Nanobody substitutions against a DUF6514 family protein

The starting design is a nanobody (VHH) set against a DUF6514 family protein from Eubacteriales, possibly a single domain of it. All structures here are modeled, and every effect on binding is a prediction drawn from them.

Target: MQYLYRPNECQMTFQEAGARQVYGIDCYRRDRKDAPPVAQYRDVSIDRGEMDRLADRCNRGQLDPLQLEDVILDAIL

Starting nanobody: QVQLQESGGGLVQAGGSLRLSCAASGSINLIVVWTWYRQAPGKQREWVATMFPLGTADYASSVEGRFTLSRDNAKNTVYLQMNSLKPEDTAVYYCNLLYEGVHYWGQGTQVTVSS

Structure prediction before any mutation:
């Protein structure tokens, strides 16, 4: 079974109108891309490029989504 | 359950510096968002700065260039270095931690900047 990792995007609101675009990472099954992600982390970085590079690492490594948390933790350290 | 302890507040002259700390205890990992807020008497709570899990930080325009976030992951602690302090920075400073969709709050630490 193959998986696809992609950045996600949402807004984090600070006070009234102080919204910021914040990025995380989703994991989808390749055969069910229109279904909800099988793993998801939100609010990881405000740098889209950083999340693009993380998703690329996960895709190149054929990462199992059960290991996604460990990959994020390694990127923090 | 997660508990936060702020420290480092106090009285300082205008132009001076303080470093605030917020230490988290409990069962958490490092995939957390740290935020500082402040509230002066009679005013609405104001966002100050946020640090995201991968180490990027964002600041309110009123403090950018004067305040700097840093962290010590081994101690589950975030720091707010406050330089070039102004009387307008006088407030109770609150630490907030977002972990697994839940917000945790400290009790606050008073910062008073005299002219």
């Amino acid at each position: 079974m193959q998986y696809l990792y992609r950045p996600n995007e949402c807004q984090m609101t600070f006070q009234e109108a102080g919204a910021r675009q914040v990025y995380g990472i989703d994991c989808y099954r390749r055969d069910r891309k229109d279904a909800p992600p099988v793993a998801q982390y939100r609010d990881v970085s405000i740098d889209r490029g950083e999340m693009d590079r993380l998703a690329d690492r996960c895709n190149r490594g054929q990462l199992d989504p059960l290991q996604l948390e460990d990959v994020i933790l390694d990127a923090i350290l | 359950q997660v508990q936060l302890q702020e420290s480092g507040g106090g009285l300082v002259q205008a132009g001076g510096s303080l470093r605030l700390s917020c230490a988290a205890s409990g069962s958490i990992n490092l995939i957390v968002v740290w935020t500082w807020y402040r509230q002066a008497p009679g005013k609405q709570r104001e966002w100050v700065a946020t640090m995201f899990p991968l180490g990027t930080a964002d600041y309110a325009s009123s403090v950018e260039g004067r305040f700097t976030l840093s962290r010590d992951n081994a101690k589950n602690t975030v720091y707010l270095q406050m330089n070039s302090l102004k009387p307008e920075d006088t407030a109770v400073y609150y630490c907030n931690l977002l972990y697994e969709g839940v917000h945790y709050w400290g009790q606050g630490t008073q910062v008073t900047v005299s002219s």

Numbering runs sequentially along each chain, not by an antibody scheme. In the binder's CDR1, Asn29 hydrogen-bonds to target Glu69, while Leu30 and Ile31 lie against the helix bearing Ile72, Leu73 and Ile76. CDR2 residues Phe52, Pro53, Leu54 and Thr56 gather around the target's Val44–Ile46 loop. Binder Trp47 and Thr50 cover target Phe14, and binder Asp58 forms a salt bridge with target Arg20. Each variant is compared with the incumbent, the best design so far.

Variant 1. Following F52L, the target is predicted to be bound about as well as by the incumbent. In CDR2, Phe52 touches target Met12, Val22, Ser45 and Ile46. Leucine gives up Met12 but adds Asp43 and Val44, which may offset that and small packing losses nearby. Phe52 stays.

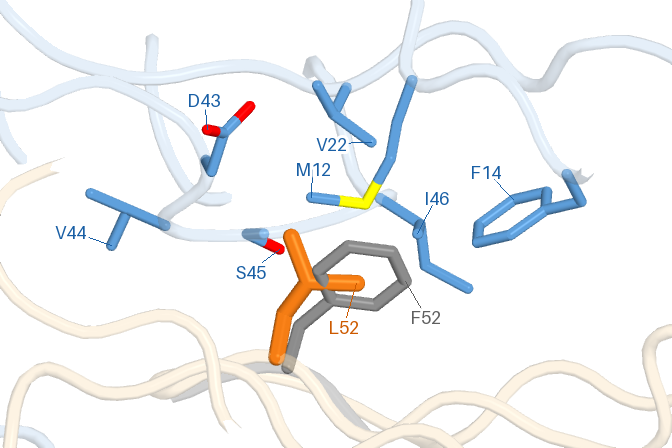
F52L near target Met12, Val22 and Ile46, with the old side chain gray, the new one orange and target residues blue. Dashes in these pictures mark polar contacts in a single prediction; the description keeps to bonds found in a majority of the models.

Variant 2. I31M has a predicted consequence for complex formation: a loss. Methionine meets the same target residues as isoleucine, Tyr41, Ile72 and Leu73, but binder Asn29 loses its hydrogen bond to Glu69. A flexible chain may fill this hydrophobic site less snugly than a branched one. Ile31 stays.

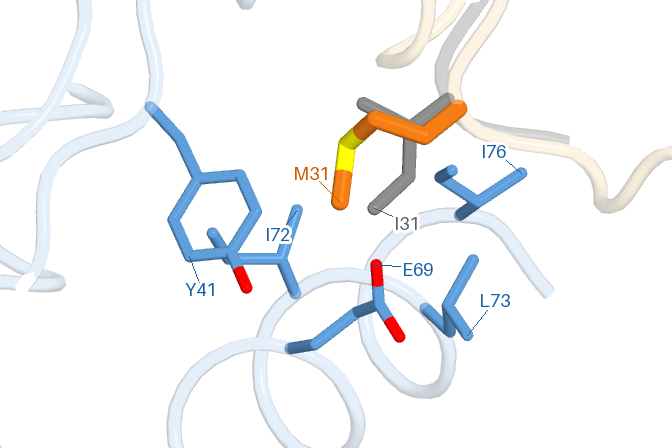
I31M beside target Tyr41, Ile72 and Leu73.

Variant 3. After Y59N, the modeled binder holds the target more tightly than the incumbent does. Either side chain at this CDR2 position only grazes target Arg20, but binder Thr56 gains a hydrogen bond to target Ser45. The benefit may be indirect, through how CDR2 settles. This becomes the incumbent.

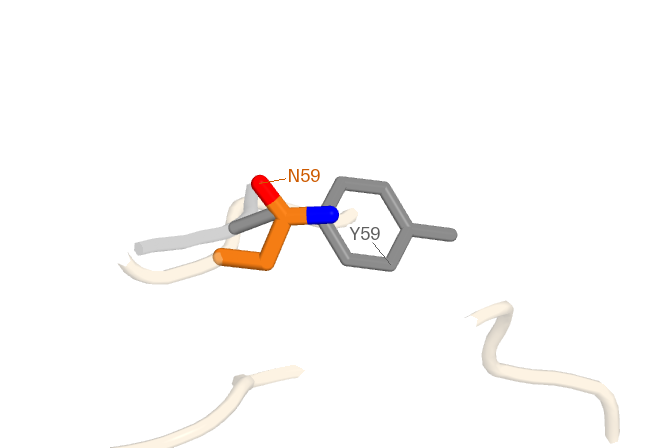
Y59N, with no target residue close enough to draw.

Variant 4. With N29R, the complex is expected to be far less stable. Arginine replaces the hydrogen bond to target Glu69 with salt bridges to Glu69 and Asp70, and still touches Leu73. These favorable-looking contacts do not explain the result, although exposed salt bridges often barely repay the cost of ordering a long side chain. Asn29 stays.

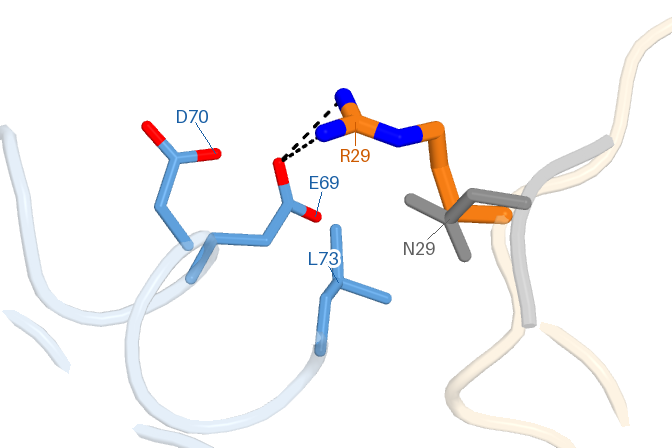
N29R with target Glu69, Asp70 and Leu73.

Variant 5. Following H103E, predicted binding is essentially unchanged. Neither residue at this CDR3 position makes lasting contact with the target. Binder Glu100 now lies near the like-charged target Glu69, with no evident net penalty. His103 stays.

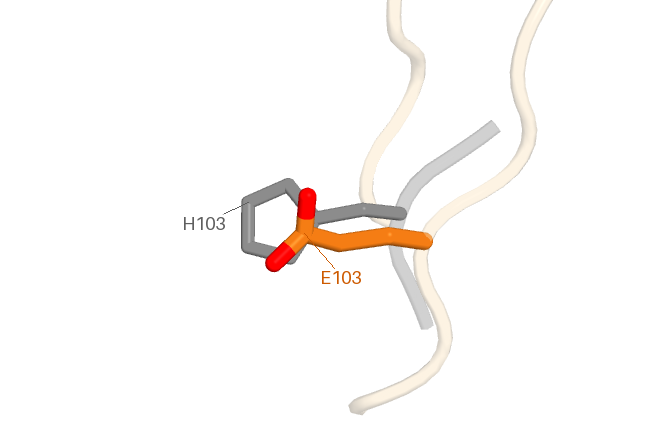
H103E, with no target residue within drawing range.

Variant 6. Following F52I, the target is predicted to be bound far worse. Isoleucine touches target Val44, Ser45 and Ile46 but leaves Met12 and Val22, and binder Thr56 loses its hydrogen bonds to Ser45 and the Ile46 backbone. Since the tolerated leucine kept Val22, reach toward that strand may matter, or branching next to the backbone may disturb CDR2. Phe52 stays.

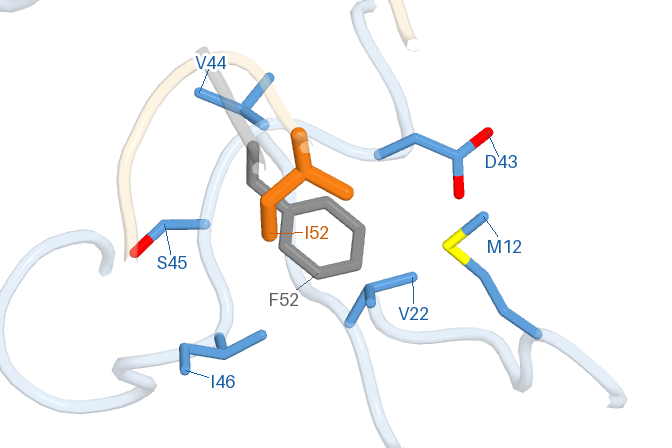
F52I among target Met12, Val22, Val44 and Ile46.

Variant 7. For N29S, the computed consequence is a large loss. Serine hardly reaches target Glu69 and no longer touches Leu73. Binder Thr56 also loses its bond to Ser45, while binder Val33 and Pro53 come against target Asp43. With arginine also disfavored, the site seems to suit asparagine's intermediate size. Asn29 stays.

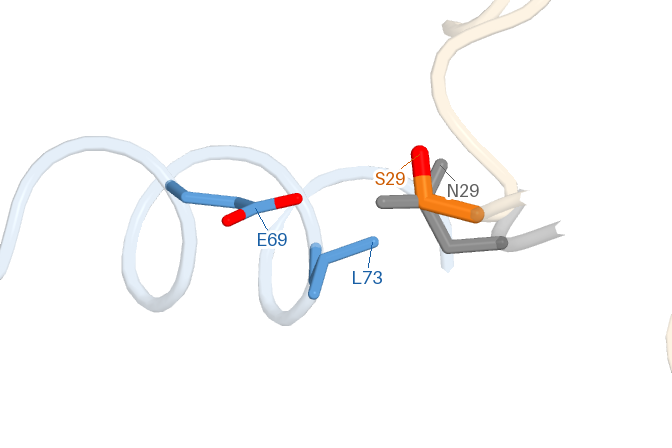
N29S near target Glu69 and Leu73.

Variant 8. After P53K, the binder is predicted to grip the target more tightly. Proline rests on target Val44 and Ile76. Lysine lies along Asp43 and Val44, pairs backbone to backbone with both, and hydrogen-bonds to the Arg42 backbone. Unlike proline it has a backbone NH to donate, and its long side chain can reach a carbonyl. These bonds, with new packing by binder Ile31 and Phe52, apparently outweigh the loss of Asn29's bond to Glu69. This becomes the incumbent.

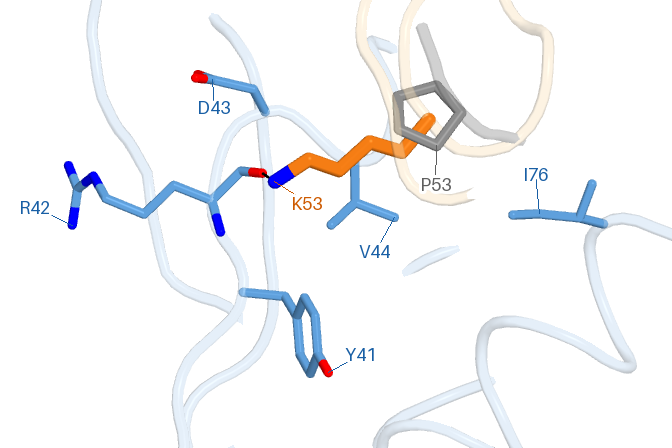
P53K alongside target Arg42, Asp43 and Val44.

Variant 9. With L54F, the modeled complex is about as stable as before. Binder Leu54 pairs with the backbone of target Val44 and nestles among Val44, Glu50, Ala75 and Ile76. Phenylalanine keeps all of this and also reaches Met51, Ile72 and the target's own Leu54, yet the extra contact brings no clear gain. Leucine stays.

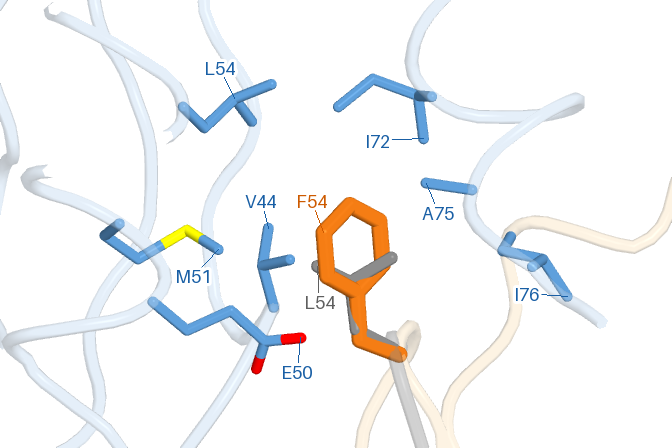
L54F among target Val44, Met51, Ala75 and Ile76.

Variant 10. Following I31L, the complex shows impaired binding in the prediction. Both isomers touch target Tyr41, Glu69, Ile72 and Leu73, so the contacts do not separate them. As with methionine, the likely difference is shape, since neither replacement branches at the β-carbon. Ile31 stays.

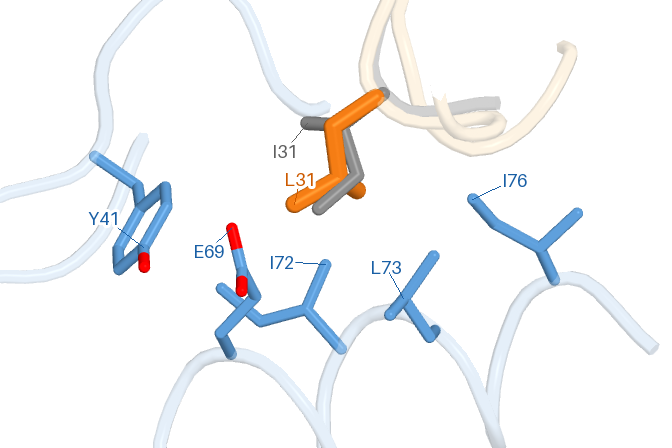
I31L against target Tyr41, Glu69, Ile72 and Leu73.

Variant 11. Following K53N, the target is expected to be bound far worse. No reliable bound arrangement emerges to compare with lysine's bonds along target Arg42–Val44. Asparagine also has a backbone NH, so removing proline seems insufficient, and lysine's length or charge probably contributes. Lys53 stays.

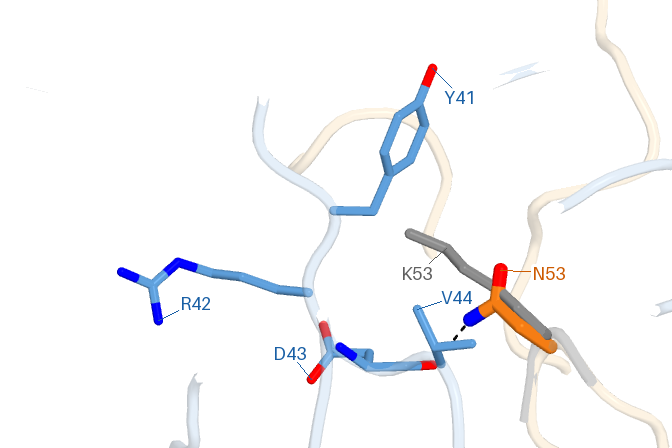
K53N near target Arg42, Asp43 and Val44.

Variant 12. T50S makes no clear difference to predicted complex formation. In the incumbent, Thr50 only brushes target Phe14, as does serine, so the methyl group seems dispensable. Binder Tyr37 gains contact with Phe14, while binder Glu46 approaches the like-charged target Glu16. Thr50 stays.

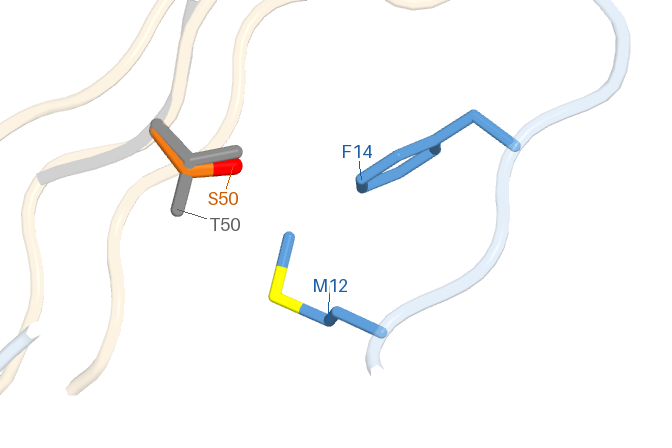
T50S beside target Met12 and Phe14.

Variant 13. After I31Y, the binder is predicted to hold the target far more loosely. The model cannot place the complex with confidence, so the new contacts are unknown. The phenol ring is plausibly too bulky for isoleucine's place between target Tyr41 and the helix. Ile31 stays.

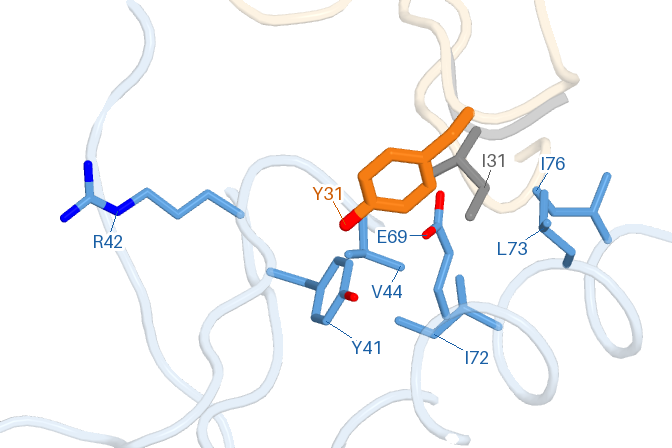
I31Y near target Tyr41, Ile72 and Leu73.

Variant 14. With L54Y, the computed complex is much less stable. Tyrosine keeps the backbone bond to target Val44 and the packing on Val44, Ala75 and Ile76, and exchanges Glu50 for Met51. Binder Asn29 regains its bond to Glu69, and binder Glu46 nears target Glu16. Because phenylalanine is tolerated, the hydroxyl is the likely liability, either too long or too polar for this pocket. Leu54 stays.

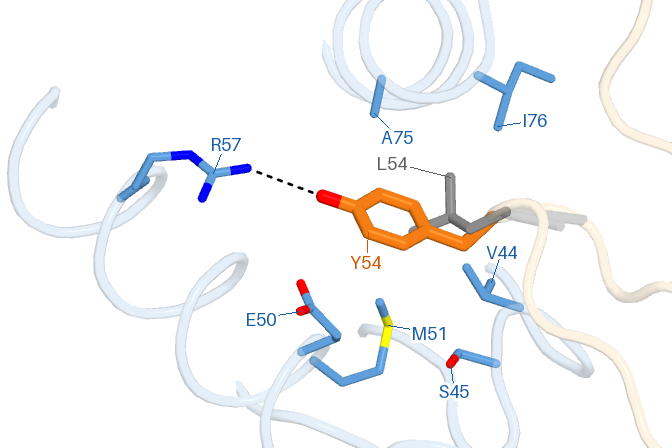
L54Y among target Val44, Glu50, Met51 and Ile76.

Variant 15. Following L54W, predicted binding is severely impaired. Tryptophan keeps the backbone bond to target Val44 and, like phenylalanine, reaches target Met51, Leu54 and Ile72, but it loses Ile76. The pocket appears to accept a benzene ring and little more. The binder keeps Leu54.

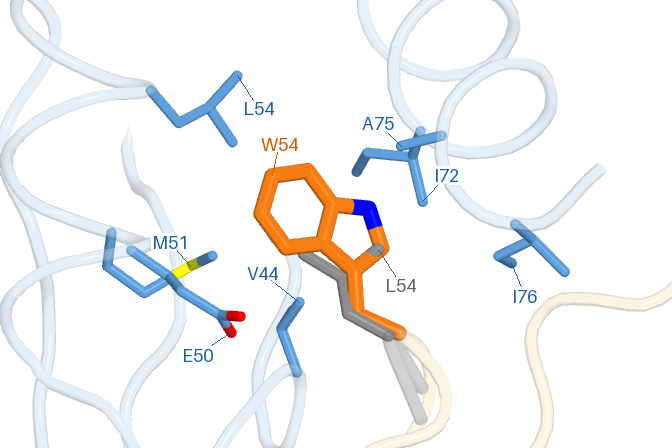
L54W with target Val44, Met51, Ile72 and Ile76.

Variant 16. Following V33T, the target is predicted to be bound less well. Both residues at this CDR1 position scarcely touch target Asp43, and binder Asn29 regains its bond to Glu69. The contacts leave the loss unexplained, though a hydroxyl in place of a methyl may weaken the binder's own packing. Val33 stays.

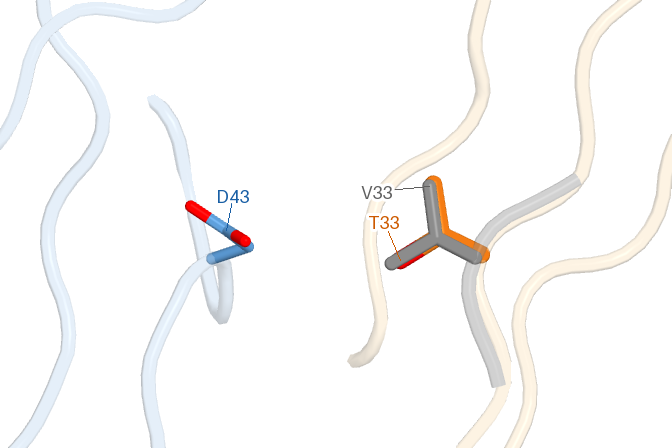
V33T near target Asp43.

The best design overall carries P53K + Y59N. It is predicted to bind far better than the starting design, and its interface is modeled with confidence.

Final nanobody: QVQLQESGGGLVQAGGSLRLSCAASGSINLIVVWTWYRQAPGKQREWVATMFKLGTADNASSVEGRFTLSRDNAKNTVYLQMNSLKPEDTAVYYCNLLYEGVHYWGQGTQVTVSS

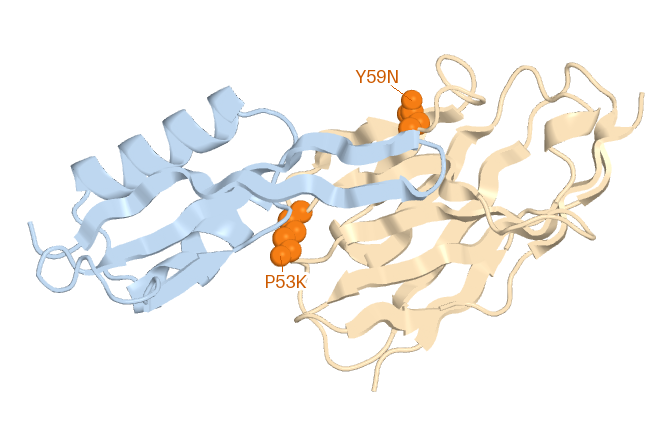
The final complex, with the target pale blue, the binder pale orange and the side chains that differ from the start as orange spheres.

The predictions favor a binder whose CDR2 follows the target's Arg42–Ile46 loop. Lys53 and Leu54 pair with its backbone, and Thr56 hydrogen-bonds to Ser45 and the Ile46 backbone. Position 53 favors lysine over proline or asparagine. Position 52 takes phenylalanine or leucine, both of which reach target Val22, and position 54 takes a hydrophobic side chain no larger than phenylalanine.

On the target's helix, the models prefer compact, β-branched Ile31, flanked by Asn29 on target Leu73 and Leu30 on target Ile76. On the strands, binder Trp47 covers Phe14 and Arg20, Asp58 forms a salt bridge with Arg20, and Asn59 adds a backbone hydrogen bond to it. Of these supporting residues, Leu30, Trp47, Thr56 and Asp58 are untested by substitution.

The predictions argue against tyrosine or tryptophan at 54, isoleucine at 52, methionine, leucine or tyrosine at 31, arginine or serine at 29, and threonine at 33. Added salt bridges or extra packing do not by themselves improve predicted binding, and the fit of each side chain appears to matter more.